# Nanobody design against a bacterial cytoplasmic protein

The target is a bacterial cytoplasmic protein, or possibly one domain of it: MVIGVLELDIRLFSPNSLKDKRSIIKRLISRVRNTFNVSVSEIGYQDLWQRALVGVALITTERSFAQRVLSKIMRFVEKERDISLIDSKMEVL

The starting nanobody, numbered sequentially along its chain: QLQLVESGGGLVQAGGSMRLSCAASRNFINGLYGWHRQAPGKQRELVAKIYRSVPVEADSVKGRFTISRDNTKNTVYLQMNSLKVEDTAVYYCAALSRKDDKFYWGQGTQVTVSS

Here is the predicted structure of the unmutated complex.
């Protein structure tokens, strides 16, 4: 059993409120979950308007598959308009 | 501390081109720049952003505007082609400071597209 983990450190230019930030992050989470069929949640900076930490997890049998999927997720997030990916940490357990 | 200065705005005819520049006073930027615009009576909206070498343009300007950066000059550009009257706005440069993790904004430059 192989567990892929990805942490995404995200900035937002100018949300109008904390509620607006949370709405933007919820949309991102839904798009990632639906596109890649992975577990996704906001795991940090929940009270900040312009920052979010988003966690991703998947279970598979091959390390190379986990790395490919997590890399595709990073590239997908890099192209998002309403958020900006600044840093990421990938781990395969 | 960090100052952003936009330049290159002005008056241009519809169908024309213009390039905006944004110079940062210090090399505190973590590689994230953005161009926003605000037309009279409208909310400020993202036009384009770039993180390091990955650009993203808003759908309303896709194919007409290009964001780029010059790594040697600490400067980001917005190349605007096929300009429309609807592009008339004040254009603002923004950047994320590496030092304090805050966004800094320029004062804006007026772009006016005449028919």
């Amino acid at each position: 059993m192989v567990i892929g983990v990805l942490e995404l450190d995200i900035r937002l230019f100018s949300p109008n409120s904390l509620k607006d930030k949370r709405s933007i992050i919820k949309r991102l989470i839904s798009r990632v979950r639906n596109t890649f069929n992975v577990s996704v949640s906001e795991i940090g900076y929940q009270d900040l308007w312009q920052r979010a930490l988003v966690g991703v997890a998947l279970i598979t049998t091959e390390r190379s598959f986990a790395q490919r999927v997590l890399s595709k997720i990073m590239r997908f997030v890099e192209k998002e308009r309403d958020i900006s990916l600044i840093d990421s940490k990938m781990e395969v357990l | 501390q960090l100052q952003l200065v936009e330049s290159g705005g002005g008056l241009v005819q519809a169908g024309g081109s213009m390039r905006l520049s944004c110079a940062a006073s210090r090399n505190f930027i973590n590689g994230l720049y953005g161009w926003h615009r605000q037309a009279p009576g409208k909310q400020r909206e993202l036009v384009a952003k770039i993180y390091r070498s990955v650009p993203v343009e808003a759908d309303s300007v896709k194919g007409r505007f290009t964001i780029s950066r010059d790594n040697t000059k600490n400067t980001v550009y917005l190349q605007m082609n096929s300009l429309k009257v609807e592009d008339t706005a004040v254009y603002y440069c923004a950047a994320l400071s590496r030092k304090d993790d805050k966004f800094y904004w320029g004062q804006g430059t007026q772009v006016t597209v005449s028919s």

All structures and binding effects described here come from computation, not experiment.

Round 1. The binder receives Tyr33→Met/Val54→Phe. Tyr33 in CDR1 only grazes target Phe13, and Val54 in CDR2 grazes target Glu78. Predicted binding is essentially unchanged, and the starting design stays. Met33 keeps the faint contact and Phe54 finds no steady partner, so both positions probably contribute little here. Binder Arg98 gains contacts with target Ile86 and Asp87, but also nears the like charge of target Arg11.

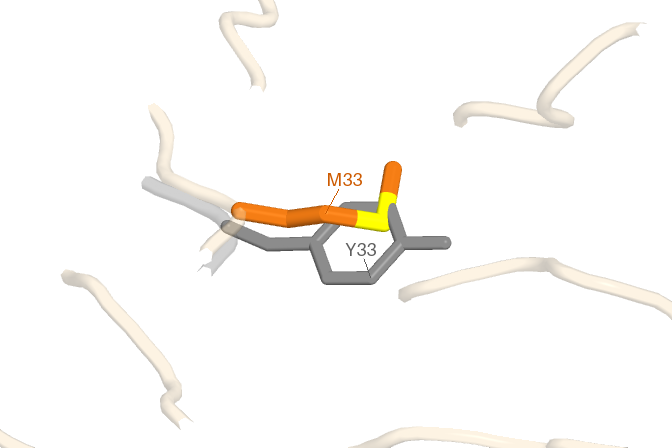
Tyr33→Met, with the old side chain gray and the new one orange; target residues, blue in other close-ups, are too distant to be drawn. The close-ups each come from a single predicted structure, whose polar contacts are dashed; the text follows the consensus of the predictions, so the two can differ.

Round 2. Phe28→Ile/Arg98→Lys changes a CDR1 and a CDR3 residue, neither in steady contact with the target in the starting design. Predicted affinity increases, and this becomes the best design so far. Ile28 stays out of the interface, while Lys98 lies against target Ile86 and forms a salt bridge with target Asp87. That pairing may help, although Arg98 makes similar contacts in round 1 without a gain, and the two mutations are not tested separately.

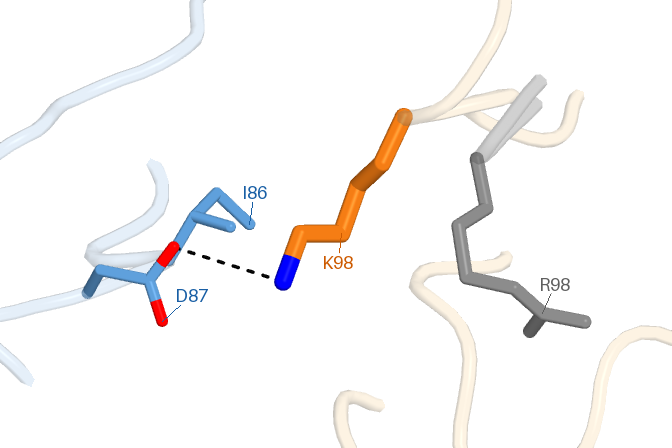
Arg98→Lys, with target Ile86 and Asp87.

Round 3. Tyr51→Leu/Val54→Thr alters CDR2. Tyr51 rests on target Leu85 and Ile86 and hydrogen bonds to the latter's backbone, while Val54 has no steady contact. The variant is less likely to bind, by the model, and is dropped. Leu51 retains only the packing against Ile86, and Thr54 brushes target Glu78. Leucine's side chain cannot hydrogen bond to the target strand, which may be costly when nothing else compensates.

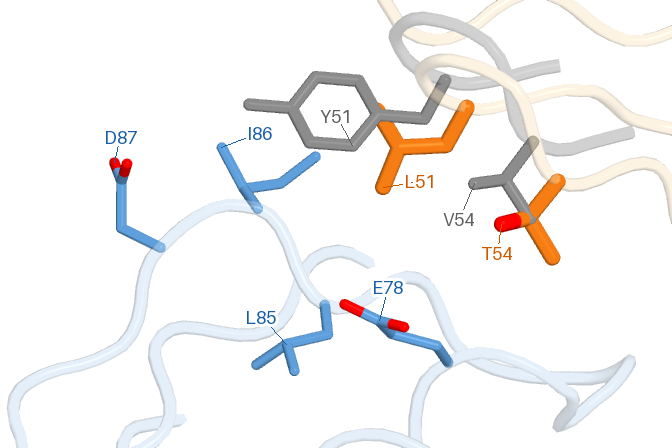
Tyr51→Leu/Val54→Thr, with target Glu78, Leu85, Ile86 and Asp87.

Round 4. The mutations are Leu32→Met/Gly34→Glu/Leu96→Val. In CDR1, Leu32 contacts target Phe13, Ser84 and Ile86, and Gly34 just reaches Phe13. Leu96 in CDR3 sits against target Arg11 and Ile86. Predicted binding is greatly reduced, and the round 2 design stays. The model cannot place this binder reliably. A charged side chain replacing glycine beside the target's aromatic ring is a plausible cause, but altered packing at either leucine could contribute.

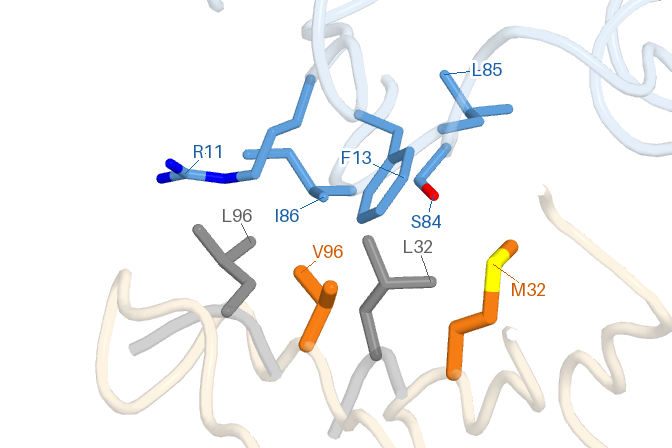
Leu32→Met/Leu96→Val, with target Arg11, Phe13, Ser84, Leu85 and Ile86.

Round 5. Tyr33→Asn/Phe103→Thr replaces two aromatic residues. Tyr33 is at the fringe of target Phe13, whereas Phe103 in CDR3 spreads across target Arg11, Leu12, Phe13 and Gln50. The modelled interface deteriorates sharply, and neither mutation is kept. Thr103 still touches Phe13 and hydrogen bonds to its backbone and to Gln50, but no longer covers Arg11 or Leu12. Binder Lys49 also loses contact with Phe13. The new polar bonds seem a poor substitute for a broad ring.

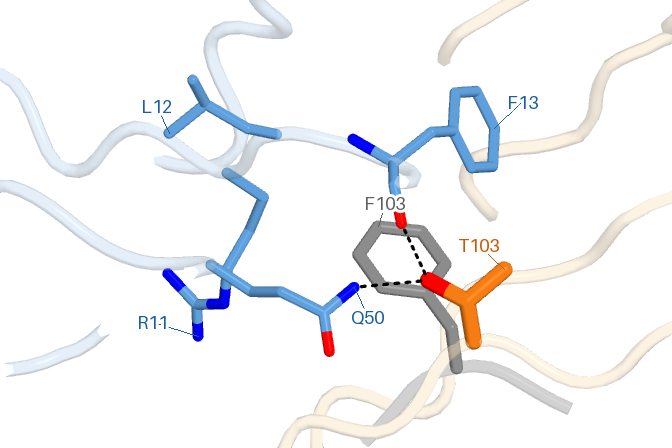
Phe103→Thr, with target Arg11, Leu12, Phe13 and Gln50.

Round 6. In Gly34→Arg/Tyr51→Leu/Leu96→Ile, the glycine lies beside target Phe13, the tyrosine along target Leu85 and Ile86, and the leucine against target Arg11 and Ile86. The combination is predicted to be very harmful and is discarded. No dependable binding geometry emerges. As in round 4, position 34 acquires a large charged side chain that may crowd Phe13, though both rounds also put a β-branched residue at binder position 96.

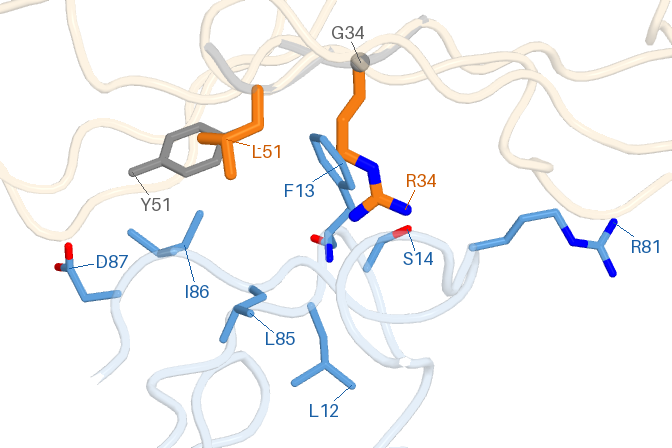
Gly34→Arg/Tyr51→Leu, laid onto the earlier design's pose, with target residues including Phe13, Arg81, Leu85 and Ile86.

Round 7. This round tests Lys49→Leu/Ala94→Met/Asp101→Gln. Lys49 in CDR2 lies against target Phe13 and Arg81, and hydrogen bonds to target Ser84 and the backbone of Glu80, Arg81 and Ile83. In CDR3, Ala94 touches Phe13, and Asp101 forms salt bridges with target Arg11 and Arg51. Predicted affinity decreases steeply, so the round 2 design remains. The binder's placement is too uncertain to assign contacts. Leucine lacks lysine's hydrogen bond donors, glutamine lacks aspartate's charge and methionine needs more room than alanine, so any of them could be responsible.

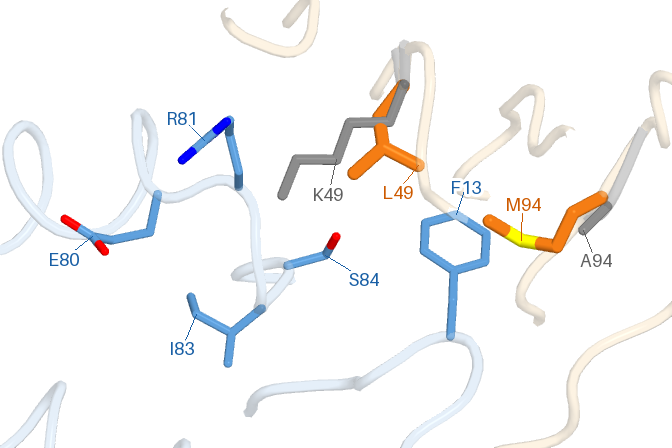
Lys49→Leu/Ala94→Met, laid onto the earlier design's pose, with target Phe13, Glu80, Arg81, Ile83 and Ser84.

Round 8. Tyr51→His/Lys98→Arg/Phe103→Pro changes two residues along the target's Leu85–Asp87 strand, plus the ring covering target Arg11, Leu12, Phe13 and Gln50. By the model, the variant is far less likely to bind, and it is set aside. His51 hydrogen bonds to the Leu85 backbone and Arg98 keeps the Asp87 salt bridge, but Pro103 touches only Phe13. Binder Asp101 loses its bridge to Arg11, and binder Leu32 and Leu46 lose some packing. Removing the ring probably does most of the damage, despite new backbone hydrogen bonds from binder Arg98 and Asp100 to Arg11.

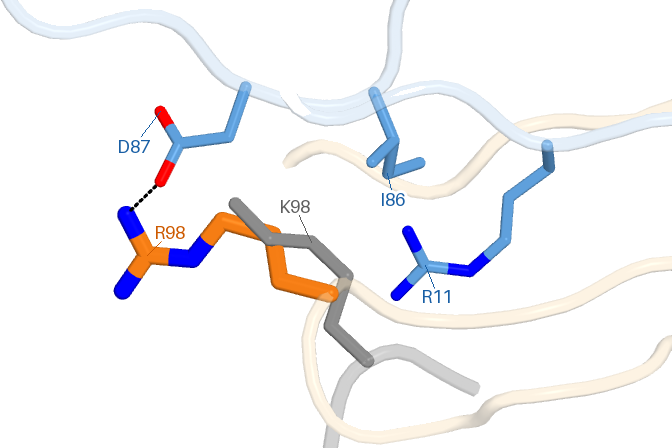
Lys98→Arg, with the old binder laid onto the new pose beside target Arg11, Ile86 and Asp87.

Round 9. Tyr33→Lys/Phe103→Ile exchanges the tyrosine that grazes target Phe13 and the phenylalanine spanning target Arg11 to Phe13 and Gln50. Predicted binding is strongly reduced, and the pair is dropped. The model finds no convincing arrangement for the complex. Hydrophobicity alone may be insufficient at position 103, although the new charge at 33 could also matter.

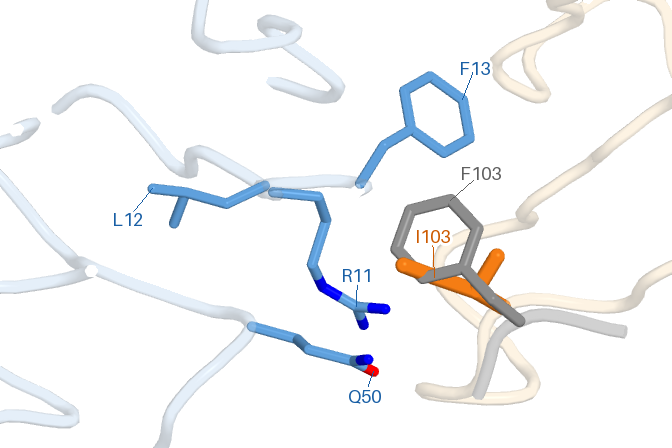
Phe103→Ile, with target Arg11, Leu12, Phe13 and Gln50.

Round 10. Leu32→Val/Gly34→Arg/Phe103→Met changes three neighbours of target Phe13, which Leu32 and Phe103 press against and Gly34 only skims. Together they are predicted to be very harmful, and none is retained. The complex is again too uncertain for contacts to be read. Shortening one side chain, removing a ring and adding a bulky charge probably disrupts the pocket around Phe13.

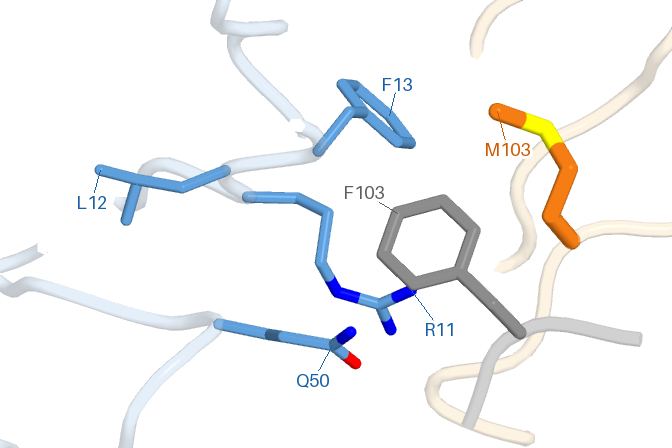
Phe103→Met, with target Arg11, Leu12, Phe13 and Gln50.

Round 11. Leu32→Phe/Lys49→Phe/Asp101→Trp introduces three aromatic residues. Leu32 touches target Phe13, Ser84 and Ile86, Lys49 bonds to the target loop around Arg81, and Asp101 pairs with target Arg11 and Arg51. There is a large decrease in predicted affinity, and the round 2 design stays. No reliable pose results. As in round 7, the charged groups at 49 and 101 disappear together, and added bulk apparently cannot replace their polar interactions.

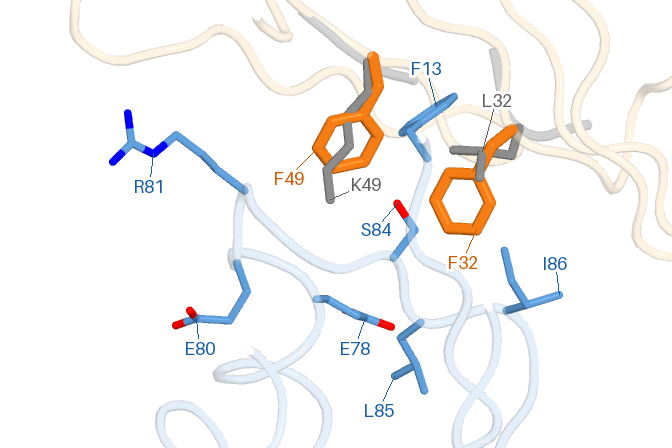
Leu32→Phe/Lys49→Phe, laid onto the earlier design's pose, with target residues including Phe13, Glu80, Arg81, Ser84 and Ile86.

Round 12. Tyr51→His/Leu96→Phe changes two residues on target Ile86, with Tyr51 also touching target Leu85 and Leu96 touching target Arg11. The pair is predicted to be harmless but offers no clear gain, so it is not kept. His51 lies against Ile86 and hydrogen bonds to the backbone of Leu85 instead of Ile86. Phe96 keeps leucine's partners, so both replacements appear to do much the same job as the originals.

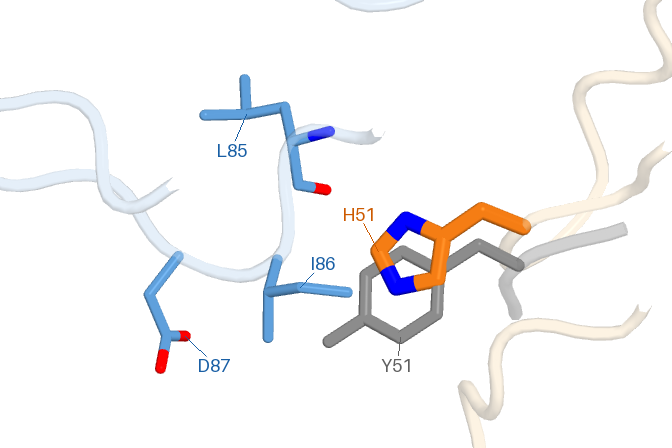
Tyr51→His, with target Leu85, Ile86 and Asp87.

Round 13. Tyr51→Leu/Pro55→Ile/Leu96→Phe alters the same two neighbours of target Ile86, along with a CDR2 proline that has no steady contact. The modelled interface improves, making this the best design so far. Leu51 rests on Ile86, Phe96 covers target Arg11 and Ile86, and Ile55 brushes target Lys79. Binder Trp105, in the framework, now meets target Phe13. Better overall packing may outweigh the hydrogen bond lost at position 51. Since Leu51 and Phe96 each appear in earlier variants that bring no gain, the credit goes to the combination.

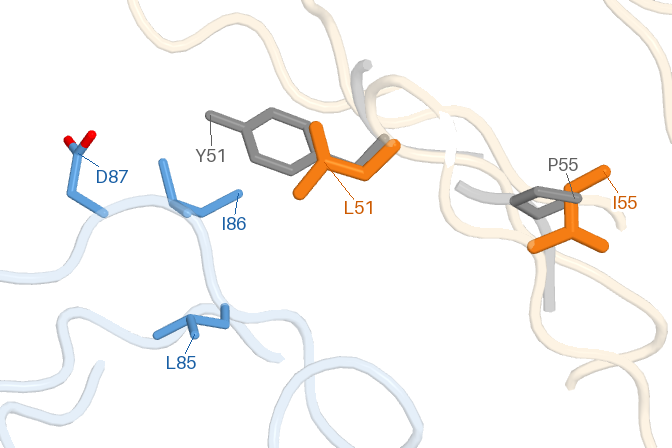
Tyr51→Leu/Pro55→Ile, with target Leu85, Ile86 and Asp87.

Round 14. The mutations are Tyr33→Lys/Ala95→Arg/Asp101→Asn. Tyr33 and CDR3 residue Ala95 make only glancing contact with target Phe13, while Asp101 bridges target Arg11 and Arg51. Predicted binding is reduced, and the round 13 design stays. Asn101 hydrogen bonds to Arg11, but both salt bridges are gone. Binder Arg52 gains a salt bridge to target Glu78 and a hydrogen bond to the target Leu85 backbone. Losing the negative charge is a likely cause, though the two added positive charges may share the blame.

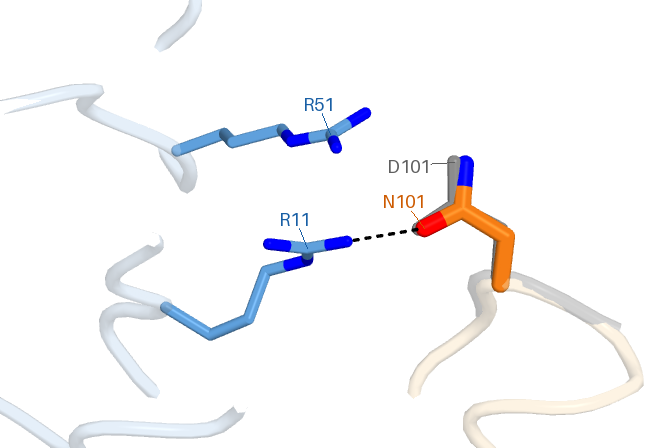
Asp101→Asn, with target Arg11 and Arg51.

Round 15. Ile29→Gly/Val54→Thr/Glu57→Tyr spans CDR1 and CDR2. Val54 now lies against target Glu78 and Lys79, and the other two have no steady contacts. The variant is more likely to bind, by the model, and becomes the best design so far. Thr54 touches Glu78, while Gly29 and Tyr57 stay off the target, so their own contacts do not explain the gain. The effect may be indirect, as binder Arg52 now hydrogen bonds to the backbone of target Leu85 and Ile86.

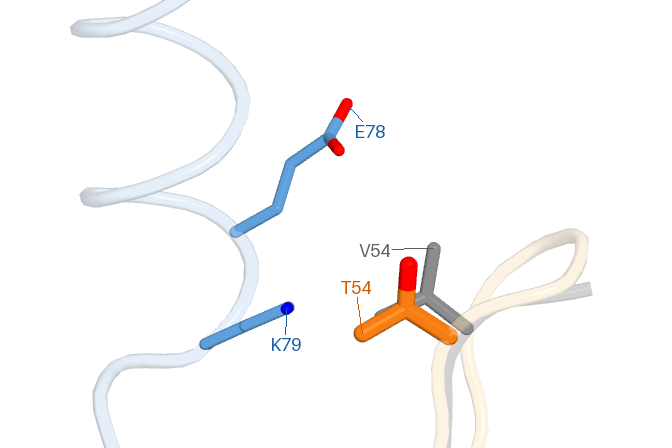
Val54→Thr, with target Glu78 and Lys79.

Round 16. Thr54→Val/Lys98→Arg restores two starting residues. Thr54 touches target Glu78, and Lys98 lies on target Ile86 while pairing with target Asp87. Predicted binding is about the same, and the round 15 design is retained. Val54 still touches Glu78, and Arg98 keeps the salt bridge without the Ile86 packing. Binder Gln43 loses a hydrogen bond to target Asn16. Both positions seem to accept either residue here, suggesting that Thr54 alone does not account for the previous gain.

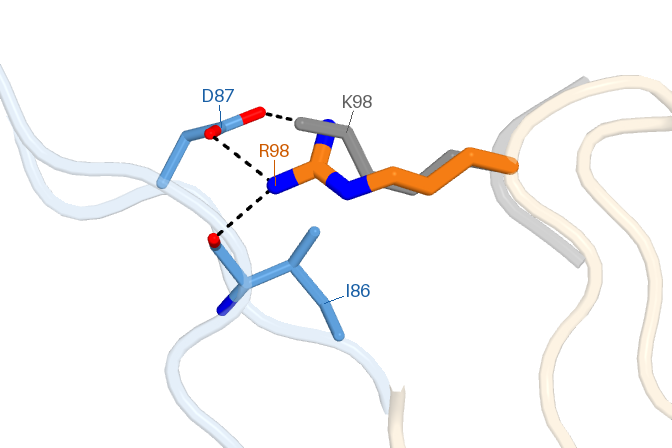
Lys98→Arg, with target Ile86 and Asp87.

The best design overall comes from round 15 and carries Phe28→Ile/Ile29→Gly/Tyr51→Leu/Val54→Thr/Pro55→Ile/Glu57→Tyr/Leu96→Phe/Arg98→Lys. Its predicted binding is greatly improved over the start, and its interface is modelled with confidence.

Final sequence: QLQLVESGGGLVQAGGSMRLSCAASRNIGNGLYGWHRQAPGKQRELVAKILRSTIVYADSVKGRFTISRDNTKNTVYLQMNSLKVEDTAVYYCAAFSKKDDKFYWGQGTQVTVSS

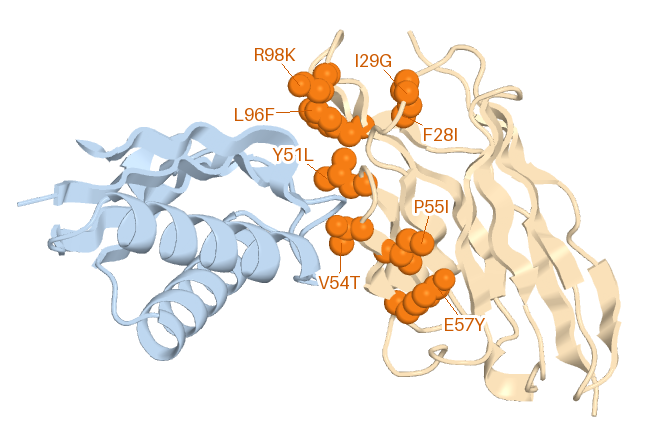
The final complex, with the target pale blue, the binder pale orange and side chains that differ from the start as orange spheres.

The predictions favor a binder that encloses target Phe13 in a largely hydrophobic pocket, here built from Leu32, Ala94, Phe103 and the framework residues His36, Leu46 and Trp105. A broad aromatic ring appears best at binder position 103, and glycine is the safest choice at 34. Around the pocket, they favor Lys49 donating hydrogen bonds to the target's Glu80–Ser84 stretch, and a negative charge at 101 facing target Arg11 and Arg51.

The target's Leu85–Asp87 strand allows more variation. The favored binder covers it with hydrophobic side chains at 32, 51 and 96, bonds to its backbone through Arg52, and offers Asp87 a lysine or arginine at 98. Nearby, valine or threonine at 54 and valine at 56 suit target Glu78, Lys79 and Arg81.

The predictions argue against large charged residues at binder position 34, non-aromatic residues at 103, hydrophobic replacements for Lys49 and removing the charge at 101. Each of these is tested only alongside other mutations, so the advice rests on recurring patterns rather than isolated effects.